The target was a GTP-binding protein from Gammaproteobacteria, or possibly a single domain of one. The binder, an antibody Fv, addressed a largely helical site bordered by loops and rich in histidines and charged side chains.

Target sequence: MPLEHHALEREFPDDHATMHELLQHNVHFARLAAEYHHLDTRIYEVEDGRHALDDLQLHSLKMKRVALKDEIAQLLRAHQGG

Starting design: VH: QVQLQESGPGLVKPSETLSLTCTVSGFFSYYISYHWVRQAPGKGLEWLGVILYNGIANYNTPFTSRLTISVDTSKNQFSLKLSSVTAADTAVYYCARRESSDFAHWGQGTLVTVSS VL: EIVLTQSPDFQSVTPKEKVTITCRASQSVESFLHWYQQKPDQSPKLLIKHASTLESGIPSRFSGSGSGTDFTLTINSLEAEDAATYYCQQDDFIQLTFGQGTKLEIK

Backbone model:
């Protein structure tokens, strides 16, 4: 069974145009998106067996990914609402 | 067999913009990121920033006001522009590819000299 | 920013000796620390990933150890071709940094 990544495009399927606009014009959004991607890649490497972390360390990374996703969601909603 | 090749002018005048391109064999994908790293003569390695296949970029903090990294997947290229250069920006510039959280593939490096 | 401090900056060594290079991080990087070798006029070459995993094709005389803030690269029986500069690098997923480098020369 292949592992799945949690790319922002897959997590926000209805927001691609807004995301594209923010990536080009909002430095803060772009930085958050890069942080999310790097974190998602690291979680994937651990789950794919390329690197070992204990259960608490992995849980901490996953909670940070949720927090970053929530922050990104807030920015997407704010841009579309305006 | 992944290959990376830096290209661009080797001499740039102070206050101007340093511009480099890295040509990459193969296609961009989600798990692969592309980086610029530089090394001043006789000095250590300094990470400049990263770009992903979809244009998401992140920069080393001191460079956020001067550095732009961009990608053109149709040409298998990513680029660096560093504005307002000084002699402190003289260095060998490397492009590098990250696949498994480490840098296993590097270009040959290109020396850029900032001089009047 | 996580600062990596290597020790020593320079070491003159005799072939066949055991060589130890250290890297200290200003805060925990867990096991996300990598080691590179760089010979004059060449690109860096990955030796050790994730503190202790030997990269494919790297001789077994190289080993790495440590976690958290204190890391060690060991060359158990130095060969002449190992004369190079060695760098540690941490990957905190948003701001990558390198140590200042350790230069090894052959006596």
């Amino acid at each position: 069974m292949p592992l799945e990544h949690h790319a922002l495009e897959r997590e926000f399927p209805d927001d691609h145009a807004t995301m594209h606009e923010l990536l080009q014009h909002n430095v803060h959004f772009a930085r958050l998106a890069a942080e999310y991607h790097h974190l998602d890649t690291r979680i994937y490497e651990v789950e794919d067996g390329r690197h070992a972390l204990d259960d608490l360390q992995l849980h901490s990374l996953k909670m940070k990914r949720v927090a970053l996703k929530d922050e990104i969601a807030q920015l997407l909603r704010a841009h579309q609402g305006g | 067999q992944v290959q990376l090749q830096e290209s661009g002018p080797g001499l740039v005048k102070p206050s101007e913009t340093l511009s480099l391109t890295c040509t990459v064999s193969g296609f961009f994908s989600y798990y692969i990121s592309y980086h610029w790293v530089r090394q001043a003569p006789g000095k250590g390695l300094e990470w400049l920033g990263v770009i992903l296949y979809n244009g998401i970029a992140n920069y080393n903090t001191p460079f956020t006001s001067r550095l732009t990294i961009s990608v053109d997947t149709s040409k298998n290229q990513f680029s660096l522009k560093l504005s307002s250069v000084t002699a402190a920006d003289t260095a060998v510039y490397y492009c590098a590819r990250r696949e498994s959280s480490d840098f296993a593939h590097w270009g040959q490096g290109t020396l850029v000299t900032v001089s009047s | 920013e996580i600062v990596l401090t290597q020790s020593p900056d320079f070491q003159s060594v005799t072939p066949k000796e055991k060589v130890t290079i250290t890297c200290r991080a200003s805060q925990s990087v867990e096991s996300f620390l990598h080691w590179y070798q760089q010979k004059p006029d060449q690109s860096p070459k990955l030796l050790i990933k994730h503190a202790s995993t030997l990269e494919s094709g790297i001789p077994s005389r190289f080993s790495g150890s440590g976690s958290g803030t204190d890391f060690t690269l060991t060359i158990n029986s130095l060969e002449a071709e190992d004369a190079a500069t060695y760098y540690c690098q941490q990957d905190d997923f948003i701001q990558l940094t390198f140590g200042q480098g350790t230069k090894l020369e052959i006596k």

All structures were computed, and the effect of each change on binding was likewise predicted rather than measured. Binder residues carry the prefix VH or VL, and unprefixed residues belong to the target; numbering runs sequentially along each chain.

In the starting model, the first VH loop lay against His5, Ala7, His37, Asp40 and Tyr44, while the VL loops covered the region around His38, Arg42 and His51. Each round compared a variant with the baseline, the best design up to that point. Mutations always came in combination, so their individual contributions could only be inferred.

## Round 1: VH 56 and VL 93

Mutating VH isoleucine 56 to lysine and VL phenylalanine 93 to tryptophan was predicted to impair binding. VH Ile56, in CDR-H2, had rested on Leu23, Ala33 and Ala34, and VL Phe93, in CDR-L3, on His38, Leu39 and Arg42. The variant could not be placed reliably, so a charge on a nonpolar patch and an oversized ring remained only possible causes.

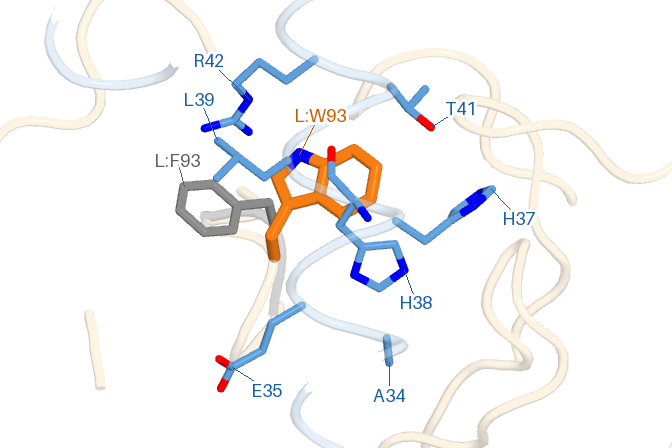
VL phenylalanine 93 to tryptophan is overlaid on the earlier pose near His38, Leu39 and Arg42, with the old side chain gray, the new one orange and target residues blue. Dashes in these pictures mark polar contacts in a single prediction; some don't hold up in repeat predictions, and the text doesn't count them.

## Round 2: VH 30 and VL 30

VH tyrosine 30 to valine, with VL glutamate 30 to isoleucine, was also predicted to impair binding. VH Tyr30 had lain against His5, Ala7 and His37 and hydrogen-bonded to Asp40, whereas VL Glu30 only grazed Leu53 and Gln57. No dependable structure emerged, but losing the tyrosine's ring and hydroxyl seemed the likelier cost.

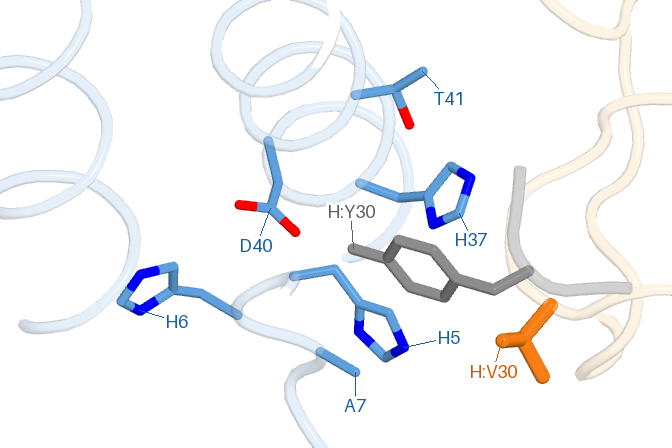
VH tyrosine 30 to valine is overlaid on the earlier pose beside His5, Ala7, His37 and Asp40.

## Round 3: VL 30 and 32

Two CDR-L1 mutations, VL glutamate 30 to aspartate and VL phenylalanine 32 to tryptophan, were predicted to improve binding, and both entered the baseline. VL Asp30 made no lasting contact, and VL Trp32 retained Arg42 and His51 but not Leu53. The backbone of VL Asp91 gained a hydrogen bond to His38, yet VL Phe93 left Leu39 and Arg42, and VH Asp102 approached the similarly charged Glu45. These mixed changes did not clearly explain the gain.

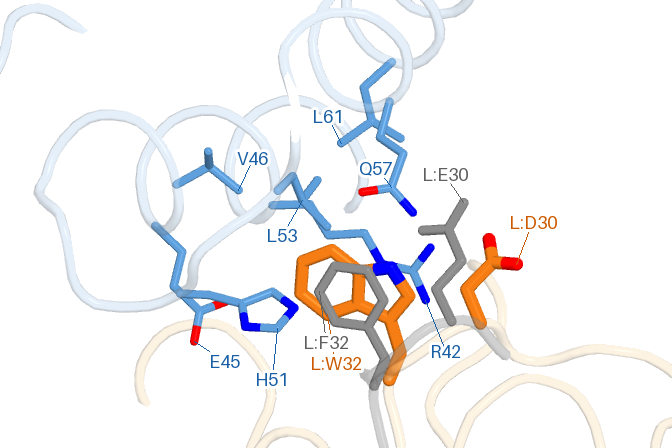
VL phenylalanine 32 to tryptophan and VL glutamate 30 to aspartate are shown with Arg42, His51, Leu53 and Gln57.

## Round 4: VH 31 and VL 94

Together, VH tyrosine 31 to arginine and VL isoleucine 94 to threonine were predicted to impair binding severely. VH Tyr31 had contacted His5, Thr41 and Tyr44 and hydrogen-bonded to the His5 backbone, while VL Ile94 leaned on Arg31 and Glu35. More polar replacements may have packed poorly, although the new geometry was too uncertain to tell.

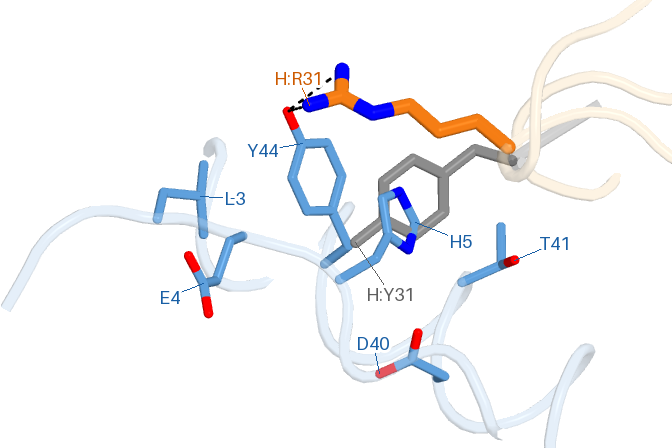
VH tyrosine 31 to arginine is shown near His5, Thr41 and Tyr44.

## Round 5: VH 31 and VL 32

A large impairment of binding was predicted for VH tyrosine 31 to tryptophan combined with VL tryptophan 32 to glutamate. The variant's placement was unresolved. Glutamate might in principle pair with Arg42, but it lacks the flat face that VL Trp32 had offered Arg42 and His51. The larger ring at VH 31 may also have crowded its neighbours.

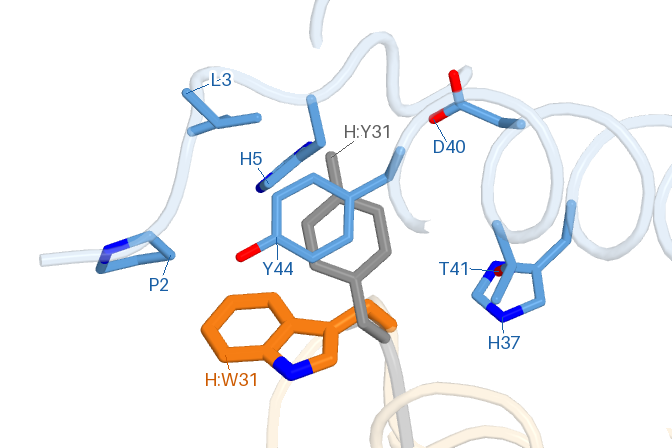
VH tyrosine 31 to tryptophan is superimposed on the earlier pose near His5, Thr41 and Tyr44.

## Round 6: VH 52 and VL 94

VH leucine 52 to proline and VL isoleucine 94 to leucine were predicted to improve binding and were carried forward. VH Pro52 gave up the leucine's contact with His37, which the adjacent VH Tyr53 took over, perhaps because proline reshaped CDR-H2. VL His50 also gained a hydrogen bond to the Arg50 backbone. Against these gains, VL Leu94 kept Arg31 but lost Glu35, and VH Ile56 lost Ala34.

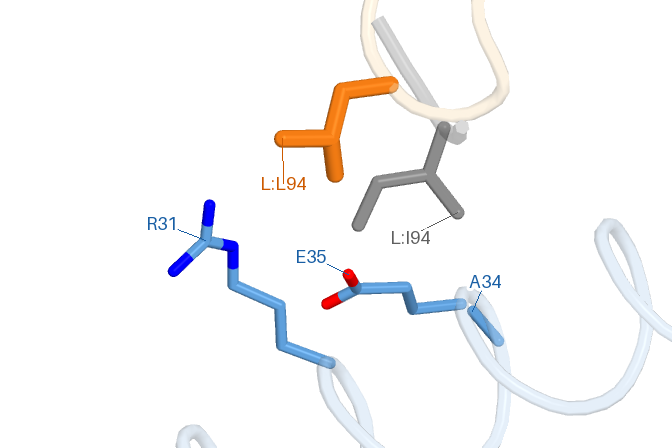
VL isoleucine 94 to leucine is shown beside Arg31, Ala34 and Glu35.

## Round 7: VH 56 and VL 50

Pairing VH isoleucine 56 to lysine with VL histidine 50 to threonine was predicted to impair binding. The lysine still reached Leu23, and the threonine, in CDR-L2, still touched His51. However, the histidine's hydrogen bonds to Glu45 and the Arg50 backbone disappeared, as did that between VH Ser100 and Arg50. Threonine was plausibly too short to sustain this network, and new CDR-L3 contacts with Ala34 and His38 apparently did not compensate.

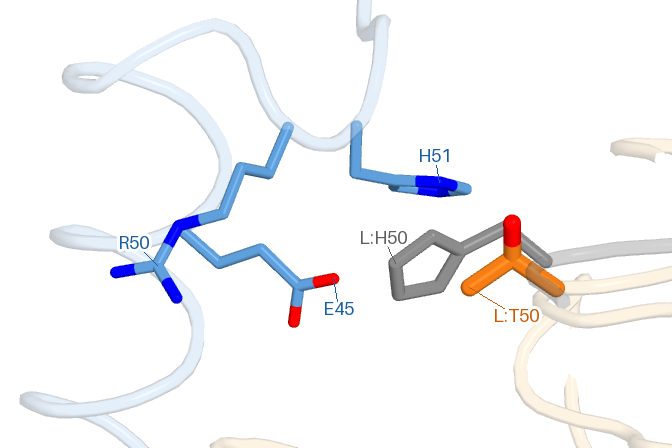
VL histidine 50 to threonine is shown with Glu45, Arg50 and His51.

## Round 8: VH 53 and VL 91

VH tyrosine 53 to alanine, alongside VL aspartate 91 to serine, was predicted to impair binding greatly. VH Tyr53 had hydrogen-bonded to Glu9 and rested against it and His37, while VL Asp91 formed a salt bridge with Arg42. No reliable arrangement was obtained, but alanine lacks the ring and hydroxyl, and serine the charge, so either loss could have mattered.

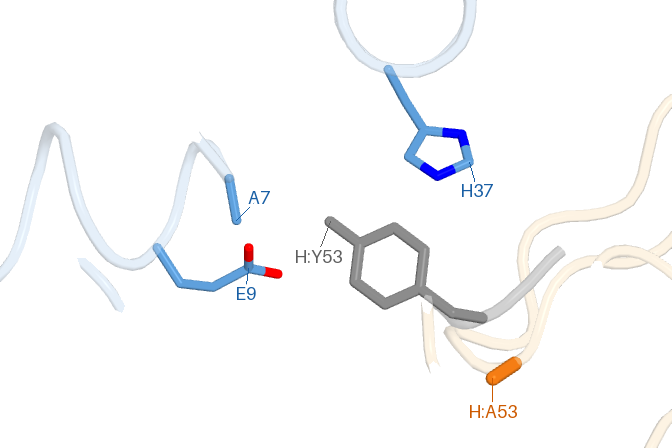
VH tyrosine 53 to alanine is overlaid on the earlier pose beside Ala7, Glu9 and His37.

## Round 9: VH 53, 98 and 100

The combination of VH tyrosine 53 to arginine, VH arginine 98 to tyrosine and VH serine 100 to arginine was predicted to impair binding sharply. VH Arg53 held neither Glu9 nor His37, and VH 98 remained peripheral. In CDR-H3, VH Arg100 gained a salt bridge to Asp48 but forfeited the serine's hydrogen bonds to Glu45 and Arg50. Those losses, with a positive charge now beside Arg50, probably outweighed the new bridge.

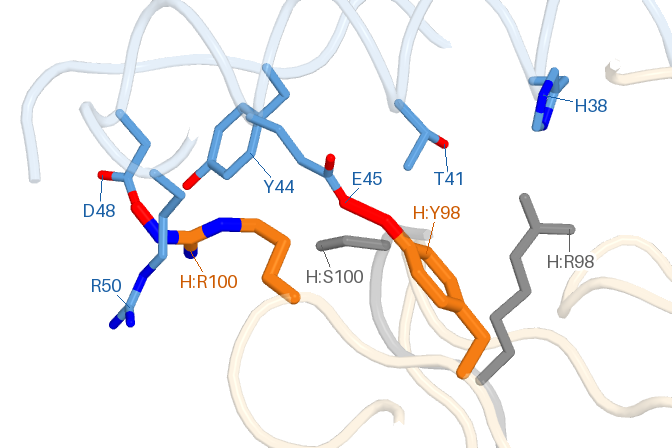
VH serine 100 to arginine and VH arginine 98 to tyrosine are shown with Thr41, Glu45, Asp48 and Arg50.

## Round 10: VH 31 and 100

Predicted binding was essentially unchanged by VH tyrosine 31 to phenylalanine with VH serine 100 to aspartate, and neither was retained. VH Phe31 kept the tyrosine's packing, suggesting that the hydroxyl was dispensable. VH Asp100 exchanged the serine's hydrogen bonds for a salt bridge with Arg50, and VL Asp92 gained one with Arg42. Losses elsewhere, including VL contacts with Arg31, His38 and the Arg50 backbone, may have cancelled the benefit.

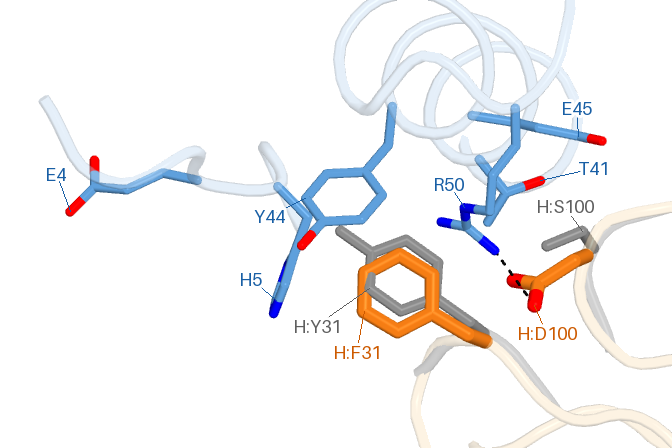
VH tyrosine 31 to phenylalanine and VH serine 100 to aspartate are shown with His5, Tyr44, Glu45 and Arg50.

## Round 11: VH 56 and VL 31

Changing VH isoleucine 56 to leucine and VL serine 31 to asparagine was predicted to impair binding. The leucine preserved the contact with Leu23. VL Asn31, however, lost the serine's hydrogen bond to His51 and merely brushed His51, Ala52 and Leu53, suggesting that a compact hydroxyl suited this target loop better than an amide.

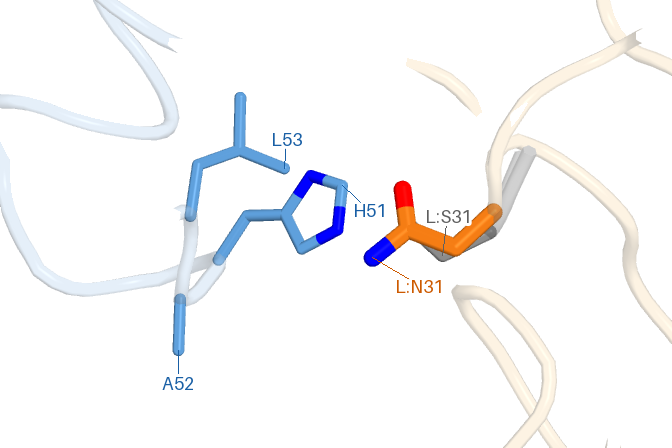
VL serine 31 to asparagine is shown beside His51, Ala52 and Leu53.

## Round 12: VH 31, VL 32 and VL 91

Severely impaired binding was predicted for VH tyrosine 31 to phenylalanine, VL tryptophan 32 to histidine and VL aspartate 91 to glutamine together. The complex could not be modelled with confidence. Since VH Phe31 had appeared tolerable in round 10, the likelier cause lay at Arg42, which now faced a smaller ring and a neutral amide in place of its salt-bridge partner.

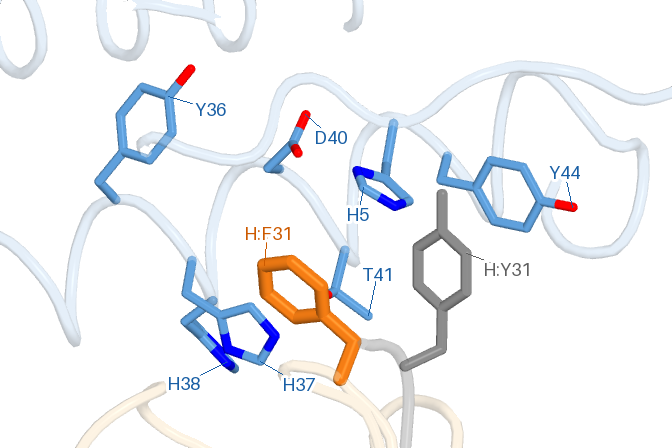
VH tyrosine 31 to phenylalanine is superimposed on the earlier pose near His5, Thr41 and Tyr44.

## Round 13: VH 30 and 31

In CDR-H1, VH tyrosine 30 to tryptophan and VH tyrosine 31 to serine were predicted to impair binding strongly. VH Trp30 kept the backbone hydrogen bond to His37, but traded packing against Ala7 and His37 for Thr41 and Tyr44 and lost the hydrogen bond to Asp40. VH Ser31 scarcely reached Thr41. The tryptophan thus appeared to cover its neighbour's former surface at the expense of its own.

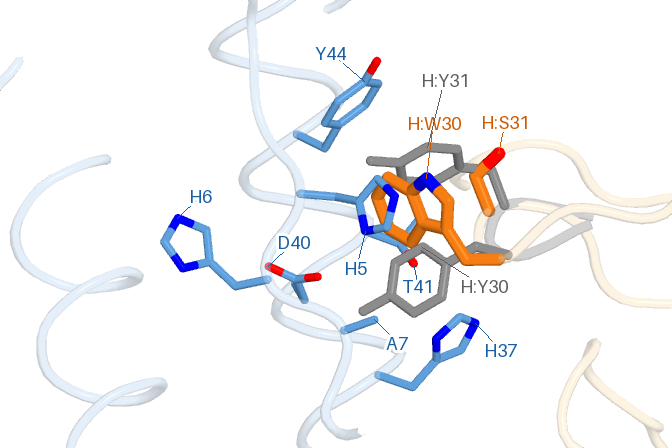
VH tyrosine 30 to tryptophan and VH tyrosine 31 to serine are shown with His5, His37, Asp40 and Tyr44.

## Round 14: VH 98 and VL 93

VH arginine 98 to serine, coupled with VL phenylalanine 93 to arginine, was predicted to impair binding greatly. VH Arg98 had only skimmed His38, whereas VL Phe93 had rested against Glu35 and His38. A flexible cation may have substituted poorly for that ring, or VH Arg98 may have supported its own loop; without a trustworthy structure, the cause stayed open.

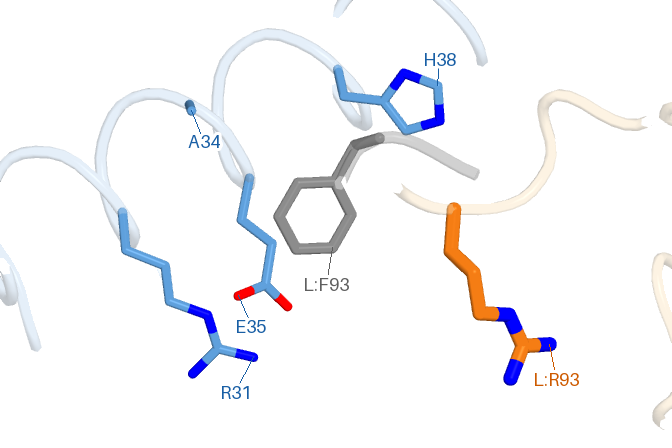
VL phenylalanine 93 to arginine is overlaid on the earlier pose near Glu35 and His38.

## Round 15: VH 30, 98 and 100

Introducing VH tyrosine 30 to threonine, VH arginine 98 to tryptophan and VH serine 100 to arginine was predicted to impair binding severely. The new contacts could not be established. Threonine was probably too small to span the tyrosine's surface from His5 to Asp40, and VH Arg100 may again have brought positive charge close to Arg50.

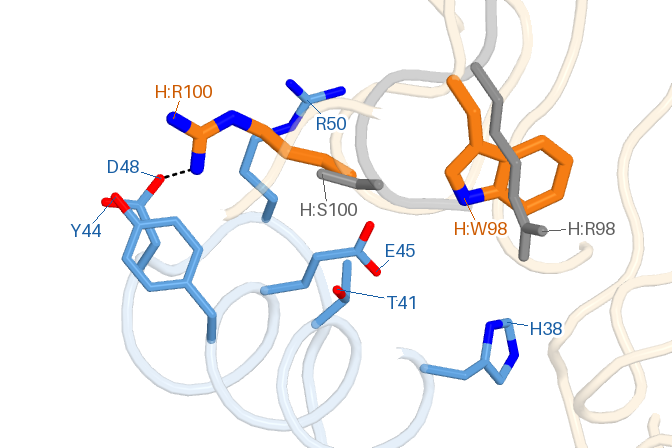
VH serine 100 to arginine and VH arginine 98 to tryptophan are shown with His38, Glu45, Asp48 and Arg50.

## Round 16: VH 31, VL 32 and VL 92

VH tyrosine 31 to aspartate, VL tryptophan 32 to phenylalanine and VL aspartate 92 to leucine were predicted to improve binding, giving a new baseline. VH Asp31 replaced aromatic packing with a hydrogen bond to His5. VL Phe32, the starting residue restored, contacted Leu53 and Leu61 as well as Arg42 and His51.

Where VL Asp92 had hardly engaged the target, VL Leu92 met Leu61 and hydrogen-bonded to His38 through its backbone. VH Ser101 also gained a hydrogen bond to Arg42. These bonds and the nonpolar cluster around Leu61 plausibly outweighed lost packing by VL Phe93 and the approach of VH Arg98 to Arg42.

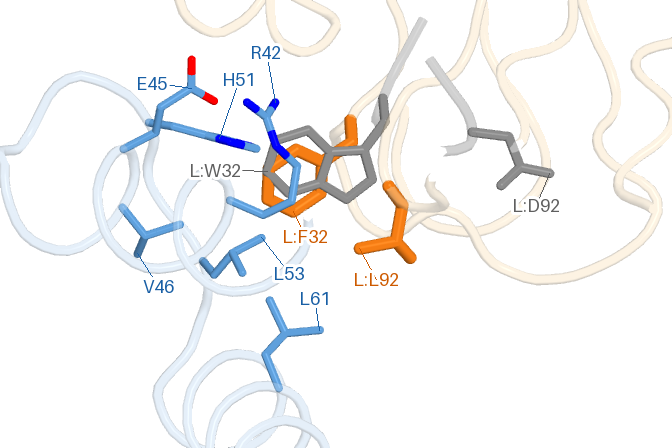
VL tryptophan 32 to phenylalanine and VL aspartate 92 to leucine are shown with Arg42, His51, Leu53 and Leu61.

## Round 17: VH 31, VH 98 and VL 32

A variant combining VH aspartate 31 to glutamate, VH arginine 98 to phenylalanine and VL phenylalanine 32 to proline was predicted to impair binding sharply. Its orientation on the target was uncertain. Proline removed the ring spanning Arg42, His51, Leu53 and Leu61, and glutamate may have been too long to keep the bond to His5. Any relief of repulsion at VH 98 was apparently insufficient.

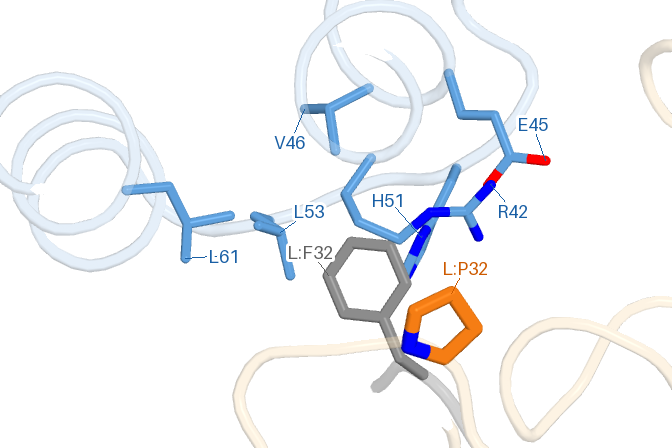
VL phenylalanine 32 to proline is superimposed on the earlier pose beside Arg42, His51, Leu53 and Leu61.

## Round 18: VL 30 and 50

Impaired binding was predicted for VL aspartate 30 to histidine with VL histidine 50 to glutamine. VL His30 added Leu53 to the existing contact with Gln57, and VL Gln50 hydrogen-bonded to His51 instead of Glu45. VH Ser101 meanwhile lost hydrogen bonds to Arg42 and Glu45. As in round 7, a thinner polar network around Glu45 was a plausible cause.

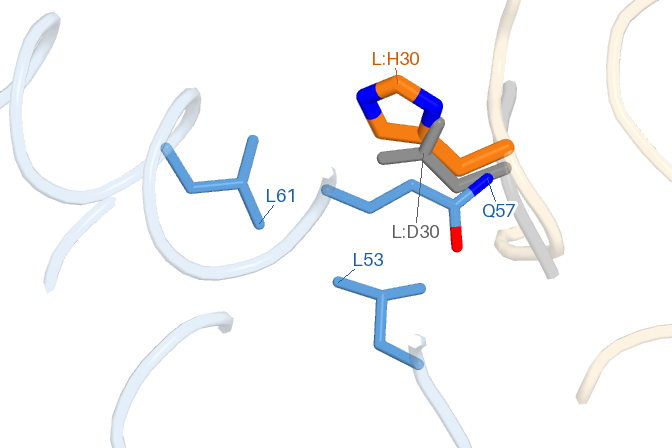
VL aspartate 30 to histidine is shown with Leu53, Gln57 and Leu61.

## The resulting design

The best design overall came from round 16. It differed from the start by VH tyrosine 31 to aspartate, VH leucine 52 to proline, VL glutamate 30 to aspartate, VL aspartate 92 to leucine and VL isoleucine 94 to leucine. Together these were predicted to improve binding greatly, although the interface was modelled with only moderate confidence.

Final design: VH: QVQLQESGPGLVKPSETLSLTCTVSGFFSYDISYHWVRQAPGKGLEWLGVIPYNGIANYNTPFTSRLTISVDTSKNQFSLKLSSVTAADTAVYYCARRESSDFAHWGQGTLVTVSS VL: EIVLTQSPDFQSVTPKEKVTITCRASQSVDSFLHWYQQKPDQSPKLLIKHASTLESGIPSRFSGSGSGTDFTLTINSLEAEDAATYYCQQDLFLQLTFGQGTKLEIK

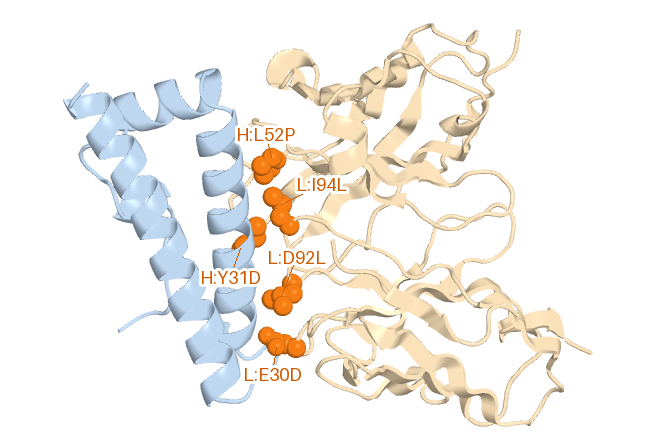
The final complex is shown with the target pale blue, the binder pale orange and side chains that differ from the start as orange spheres.

## What the predictions favored

The predictions favored aromatic side chains against the target's histidines: VH Tyr30 across His5 and His37 with a hydrogen bond to Asp40, VH Tyr53 between His37 and Glu9, and phenylalanine or tryptophan at VL 32 against His51 and Arg42. The charged centre of the site was best matched by an acid at VL 91 for Arg42, histidine at VL 50 for Glu45, and small polar residues at VH 100 and 101 for Arg50, Glu45 and Arg42. At the margins, aliphatic residues suited Leu23 (VH Ile56), Leu61 (VL Leu92) and the surface around Ala34 (VL Leu94). VH 31 did not need a ring when aspartate bonded to His5.

Although no mutation was tested alone, the predictions argued against replacing the tyrosines at VH 30 and 53, neutralising VL Asp91, disturbing the bonds to Glu45, placing a polar residue or proline at VL 32, or adding positive charge at VH 56 or 100. Every variant replacing VH Arg98 or VL Phe93 also fared worse, so the predictions favored keeping both, even though their final contacts did not explain why.